A phenylalanine on one of the target's strands is the landmark of this site, an aromatic ring in a surface that mixes hydrophobic side chains with charged ones. The target is the UPF0102 protein HMPREF9144_0861, and the binder is a helical minibinder of 94 residues. Nothing here is measured: every structure and every effect on binding is a prediction.

Target sequence: MGKKPYLCGTIRTDKLFTFIFQQPIISNSMALHNETGKWGEQIACEYLMREGYRIVERDWKYGQRDIDIVAIENDVYIFVEVKTRRNERFANADTAVTPQKIRSISIAANAYIKGHCLDREIRFDIITIVGMPDKYEIRHVKDAFLPFI

Starting binder: ESEEDRAIAAGIREGYEEVEEEGYEPLDEEEYEAYAMLVRLSLRRRLREYARELRRARGEDGDDDDIEALGLSPEELRELYRLMFKQVLRALMQ

In silico complex, binder last:
Amino acid sequence: MGKKPYLCGTIRTDKLFTFIFQQPIISNSMALHNETGKWGEQIACEYLMREGYRIVERDWKYGQRDIDIVAIENDVYIFVEVKTRRNERFANADTAVTPQKIRSISIAANAYIKGHCLDREIRFDIITIVGMPDKYEIRHVKDAFLPFI
Amino acid sequence: ESEEDRAIAAGIREGYEEVEEEGYEPLDEEEYEAYAMLVRLSLRRRLREYARELRRARGEDGDDDDIEALGLSPEELRELYRLMFKQVLRALMQ
Repeated sequence: MGKKPYLCGTIRTDKLFTFIFQQPIISNSMALHNETGKWGEQIACEYLMREGYRIVERDWKYGQRDIDIVAIENDVYIFVEVKTRRNERFANADTAVTPQKIRSISIAANAYIKGHCLDREIRFDIITIVGMPDKYEIRHVKDAFLPFI
Repeated sequence: ESEEDRAIAAGIREGYEEVEEEGYEPLDEEEYEAYAMLVRLSLRRRLREYARELRRARGEDGDDDDIEALGLSPEELRELYRLMFKQVLRALMQ
């Protein structure tokens, strides 16, 4: 019976590595049809407030880049991408964001952090609203960007 | 700047250099800073969460979610940040 080598050599547990690197990954490189409506973002804000988040920004812009929602949960700043889809078939296939979108949101989030002199931890979330304004479901994927390997 | 901070920065730089040697296009400065921030602040959060889980599993009371409770050496931090940065870059630079 052989011992498994540890990647870090001196790291004391395989469990630390698993916790850090094997979180759920969401990836979809297909082009997304942007049906972003103000109604979906409003629903996402109301949902976050019901879940105990504090909303600090909506549609925050940095050049041609934007962040749909900036919220706070337990002193962690949450940058949220909101997606709106008509039905469940598309919702599962479209829960991921493209690498180009991740690049854009990351650059904007970095600017936000630097501009507000924040020394806080961060998280990136995806909220997908599935359905119509009068009948919808909310899908919330926490920590969607890191690691998405 | 602490020894830990230098180790983290070195790990991120090493991770970038290794990915660049794999033939990916170089990042511009804005991209590098954004991705480095993403990894630094997100991995710090995950390490703090892991420290909390260990305290809870050991039955210890305390408000201290301190990463120092993990006992990671600067070399271990360097390696963790190197690996995380590489994984993020490979996912983003496809």

Each variant is built on the working design, the best so far, and compared with it. All swaps are in the binder.

## Variant 1: L38K/R44I

Here L38K/R44I is examined, and predicted binding is greatly diminished. On the binder's second helix, Leu38 rests against target Phe124, and Arg44 pairs with target Asp119 and Glu121. The variant has no reliable pose. Putting a charge against the ring and removing the salt bridges could each be costly.

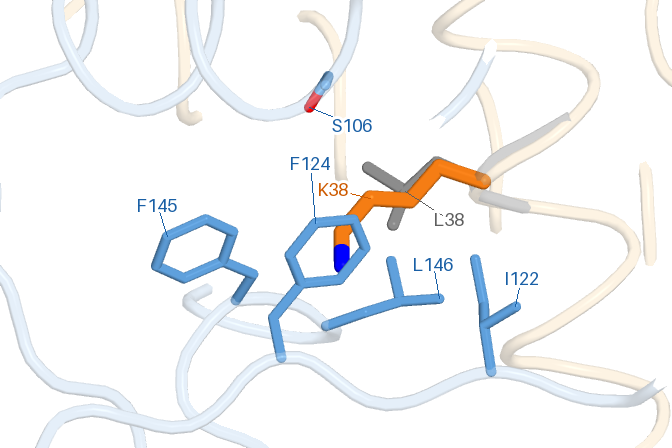
L38K laid onto the earlier pose near target Phe124, with the old side chain gray, the new one orange and target residues blue. Here and below, any dashes link polar atoms that lie close in one sampled model; the text follows the consensus of the predictions, so the two can differ.

## Variant 2: E33Y/Y50I

Under E33Y/Y50I, the modelled interaction is essentially unaffected. Binder Glu33 gives up its salt bridge to target Lys114, which the tyrosine only grazes. Ile50 loses the tyrosine's hold on target Lys15, Leu16 and Phe19. The pose shifts and binder Gln87 finds target Phe148, which may offset the losses.

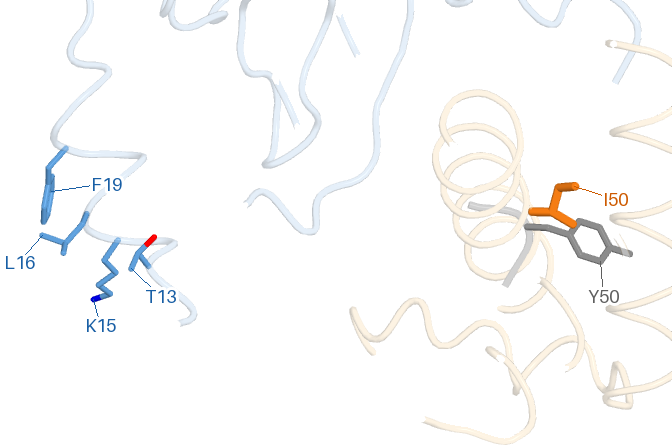
Y50I beside target Lys15, Leu16 and Phe19.

## Variant 3: R46Q/Y50F

R46Q/Y50F is predicted to make little difference to binding. In the second helix, binder Arg46 packs on target Ile20, hydrogen-bonds to its backbone and pairs with target Asp143. Glutamine instead bonds to the backbone of target Pro147, while Phe50 has no lasting contact. The contacts do not explain why so little is lost.

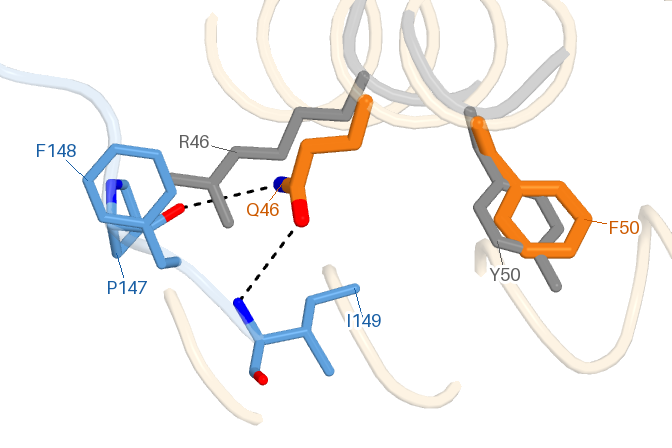
R46Q/Y50F near target Pro147, Phe148 and Ile149, with the old binder laid onto the new pose.

## Variant 4: R46Q/M84A

With R46Q/M84A, the binder is expected to bind about as tightly. This time Gln46 lies against target Ile20 and Phe148. On the third helix, Ala84 keeps the methionine's contact with target Phe21 and adds Phe148. The new packing may compensate for lost links to target Arg12, Phe19 and Asp143.

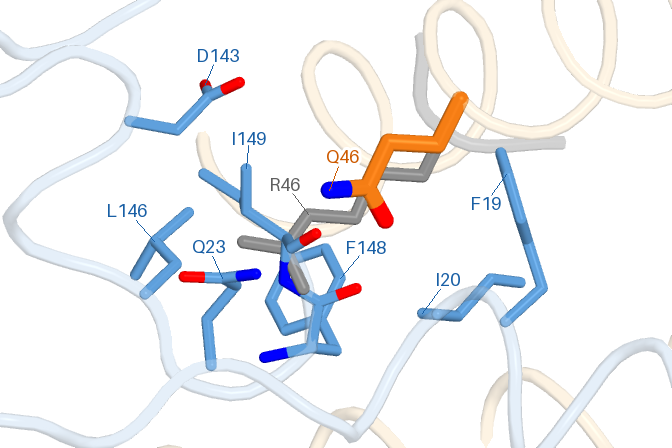
R46Q among target Ile20, Asp143 and Phe148.

## Variant 5: A91E

Here A91E is tested alone, and predicted binding is diminished. Near the end of the third helix, Ala91 just brushes target Pro99. Glutamate reaches target Pro24, Ile25 and Ile26, bonding to the backbone of both isoleucines. However, binder Leu38 leaves target Phe124, and binder Gln87 leaves target Phe21. The new bonds seem a poor exchange for that packing.

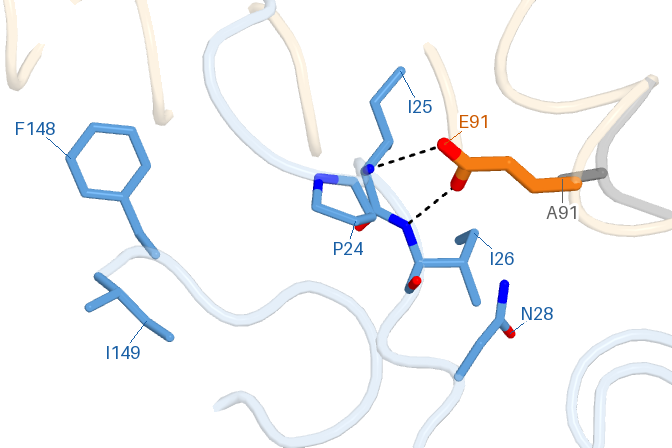
A91E beside target Pro24, Ile25 and Ile26.

## Variant 6: A34H

Under A34H, interaction with the target is predicted to be strongly disfavoured. Binder Ala34 sits where the second helix meets target Ser106 and Ile107, and histidine leaves no dependable pose. The likely reason is steric: a methyl group fits between the helices, whereas an imidazole ring would force them apart.

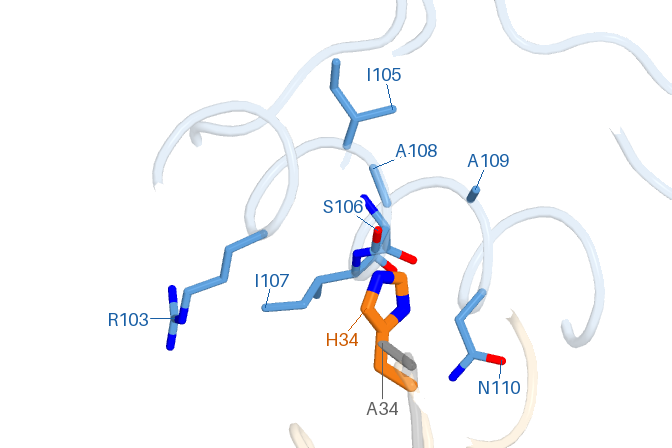
A34H laid onto the earlier pose beside target Ser106 and Ile107.

## Variant 7: L41N/Y50F

L41N/Y50F is predicted to improve binding, and it becomes the working design. Binder Leu41 only packs against target Ile122; asparagine keeps that contact and adds a hydrogen bond to the same residue's backbone. Phe50 lies on target Lys15, Leu16 and Phe19, as the tyrosine did. An amide suits exposed strand backbone, making the new bond an attractive explanation, though neither swap is tested alone.

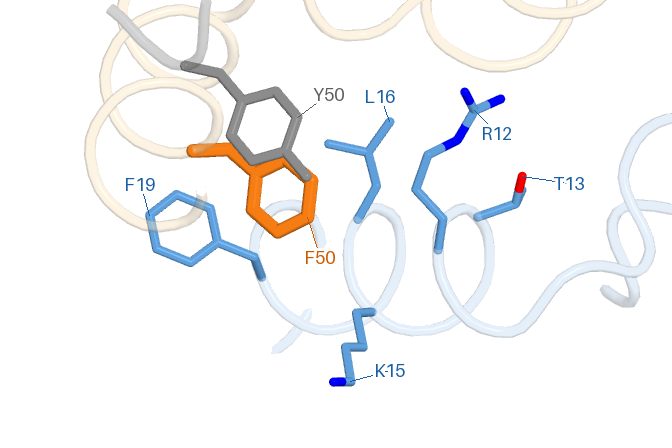
Y50F beside target Lys15, Leu16 and Phe19.

## Variant 8: E33D/M84K

With E33D/M84K, the binder is expected to bind more tightly, and both swaps are carried forward. The shorter Asp33 preserves the salt bridge to target Lys114. Lys84 packs on target Phe21, like the methionine, but also bonds to the backbone of target Ile20 and Ile149. Lysine plausibly suits this spot because its chain can cover a ring while its amine reaches carbonyls. Binder Arg46 and Gln87 gain hydrogen bonds too, so the credit cannot be assigned.

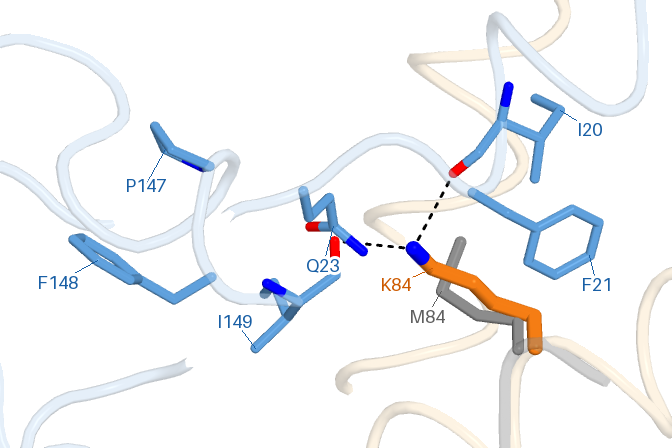
M84K among target Ile20, Phe21 and Ile149.

## Variant 9: M37W/Q87E

Here M37W/Q87E is examined, and modelled binding is diminished. Binder Met37 fits among target Ser106, Asn110, Ile113 and Ile122; tryptophan exchanges Ser106 for Ala109. Gln87 packs on target Phe21 and bonds to its backbone and to target Gln23, whereas glutamate scarcely reaches Phe21. A carboxylate cannot donate hydrogen bonds as the amide does, which may matter as much as the tryptophan's bulk.

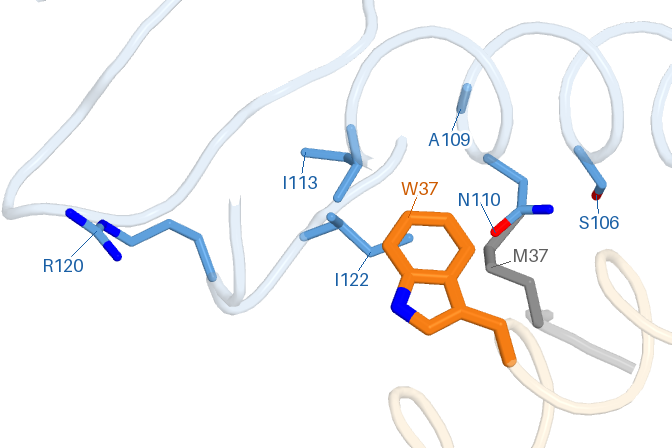
M37W among target Ala109, Asn110, Ile113 and Ile122.

## Variant 10: E31R/L38M

Under E31R/L38M, the predicted interaction is heavily disfavoured, and no credible pose emerges. Binder Glu31 pairs with target Arg103, so arginine would replace attraction with repulsion. Leu38, now against target Phe124 and Ile149, becomes a side chain that is still hydrophobic but unbranched. The charge reversal, the change of shape or both could be responsible.

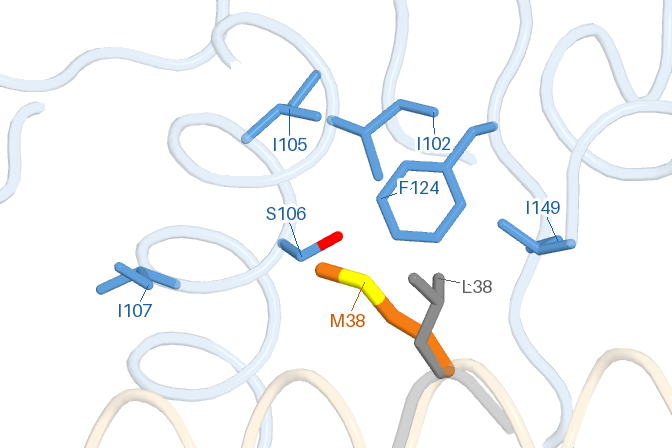
L38M laid onto the earlier pose near target Phe124 and Ile149.

## Variant 11: L38S/Q87W

L38S/Q87W is expected to impair binding severely, again leaving the pose uncertain. Serine is likely too small and polar to replace Leu38 against target Phe124 and Ile149. Tryptophan at binder position 87 removes the amide that bonds to target Phe21 and Gln23. Every replacement of Leu38 has now fared badly, but always alongside another swap.

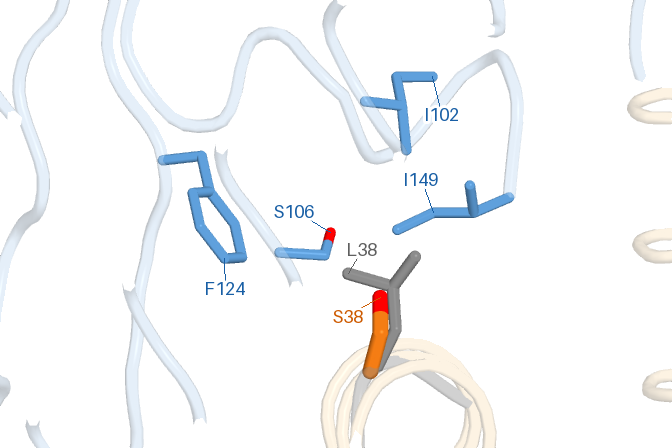
L38S laid onto the earlier pose near target Phe124 and Ile149.

## Variant 12: E49K

With E49K, the binder is expected to bind about as tightly, and the swap is not kept. Both side chains rest on target Phe19, suggesting that this second-helix position contributes through its aliphatic stem, whatever the charge. Nearby, binder Arg45 loses its backbone bond to target Ile122 and approaches the like-charged target Arg123.

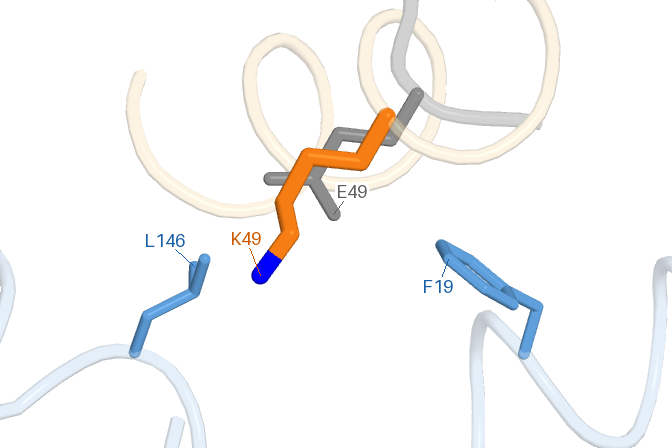
E49K beside target Phe19 and Leu146.

## Variant 13: N41D/Q94M

Here N41D/Q94M is tried, and predicted binding is diminished. Asp41 retains the packing and backbone bond at target Ile122, but now touches target Glu121, where like charges may repel. Binder Arg46 also loses bonds to target Gln23 and Ile149. Neither residue at the binder's terminal position 94 engages the target consistently, so suspicion falls on the aspartate, without proof.

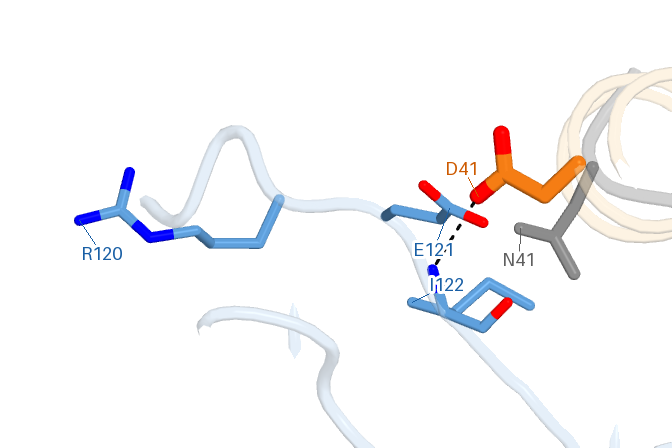
N41D beside target Glu121 and Ile122.

## Variant 14: R45Y

Under R45Y, the computed interaction is favoured, and the tyrosine joins the working design. Binder Arg45 forms salt bridges with target Glu121 and Asp143 and bonds to the backbone of target Ile122. Tyrosine surrenders these to pack on target Arg123 and Asp143. A neutral ring may suit this mixed-charge patch because it can lie against arginine without repulsion. The neighbours adjust too: binder Met37 gains target Ala109 and Phe124, and binder Leu38 trades target Ile149 for Phe145.

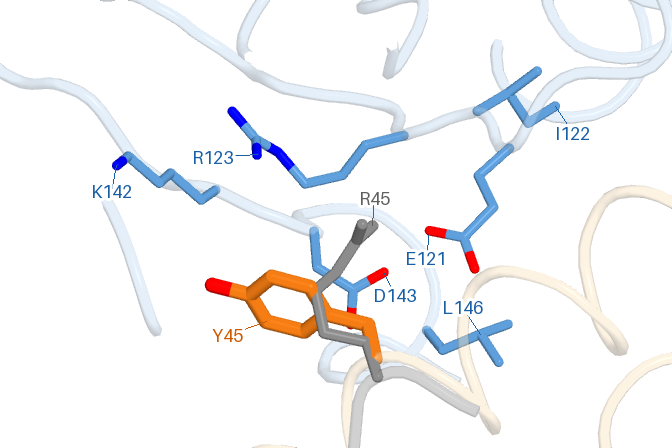
R45Y among target Glu121, Arg123 and Asp143.

## Variant 15: M37Y/R48K

M37Y/R48K is predicted to impair binding greatly. Lys48 keeps the arginine's salt bridge to target Glu121. Tyr37 holds on to target Ile122, touches Ile113 and bonds to the Arg120 backbone, but abandons the methionine's contacts with target Ala109, Asn110 and Phe124. Together with the tryptophan variant, this hints that a flexible chain fits better than a ring, although neither test isolates the position.

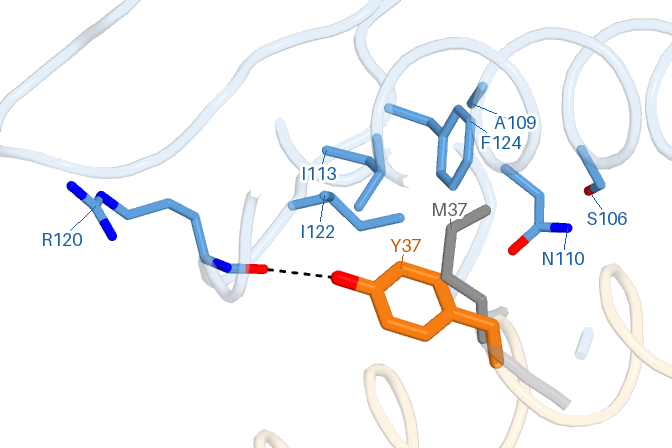
M37Y among target Ile113, Arg120, Ile122 and Phe124.

## Variant 16: V88M

With V88M, the binder is expected to bind less tightly. On the third helix, Val88 touches target Leu146 and Ile149, while methionine keeps only Ile149. Binder Ser42 also loses target Leu146, and binder Ala34 loses target Asn110. The longer chain apparently disturbs a fit that compact valine allows.

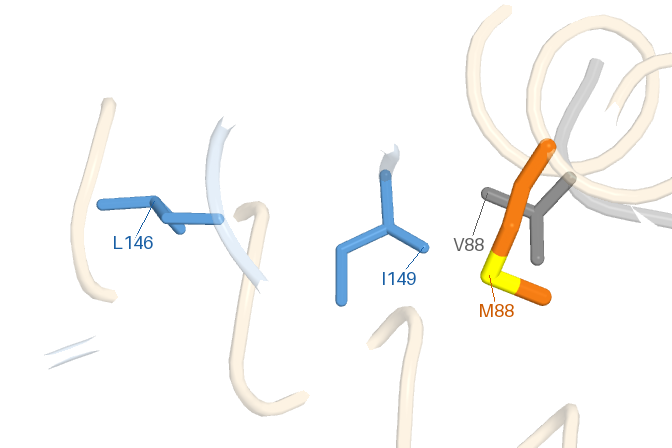
V88M beside target Leu146 and Ile149.

## The final design

The best design is variant 14, which carries E33D/L41N/R45Y/Y50F/M84K. It is predicted to bind far better than the starting binder, and its modelled interface is a confident one.

Final binder: ESEEDRAIAAGIREGYEEVEEEGYEPLDEEEYDAYAMLVRNSLRYRLREFARELRRARGEDGDDDDIEALGLSPEELRELYRLKFKQVLRALMQ

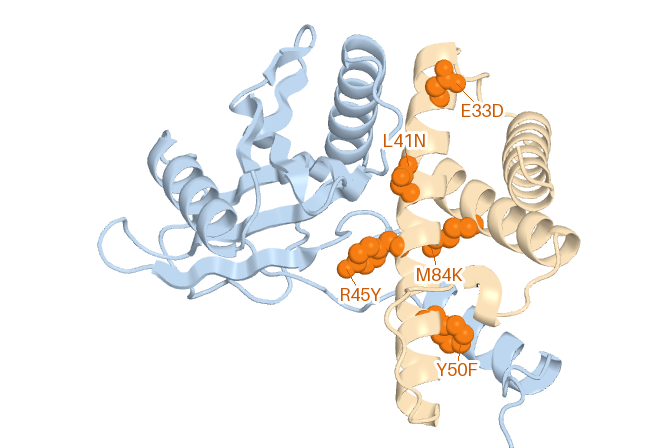
The final complex, with the target pale blue, the binder pale orange and side chains that differ from the start as orange spheres.

## What this target wants

The predictions favour a closely fitted second helix: small Ala34 against target Ser106 and Ile107, with flexible Met37 and branched Leu38 around target Phe124. Along the neighbouring strand, they favour a neutral amide at binder position 41 for the backbone of target Ile122, and tyrosine at 45 against target Arg123. The better designs also retain acids at binder positions 31 and 33 and arginines at 44 and 48, complementing the target's charges, though none is tested alone.

On the third helix, the preferred set is Lys84 and Gln87, combining packing with hydrogen bonds near target Phe21, and compact Val88 against target Leu146 and Ile149. Binder positions 33, 46, 49 and 50 appear more forgiving.

The predictions argue directly against histidine at 34, methionine at 88 and glutamate at 91. On the weaker evidence of paired swaps, they also discourage rings at 37, replacing Leu38 or Gln87, a positive charge at 31 and an acid at 41. Throughout, added hydrogen bonds seem most useful when the existing packing survives.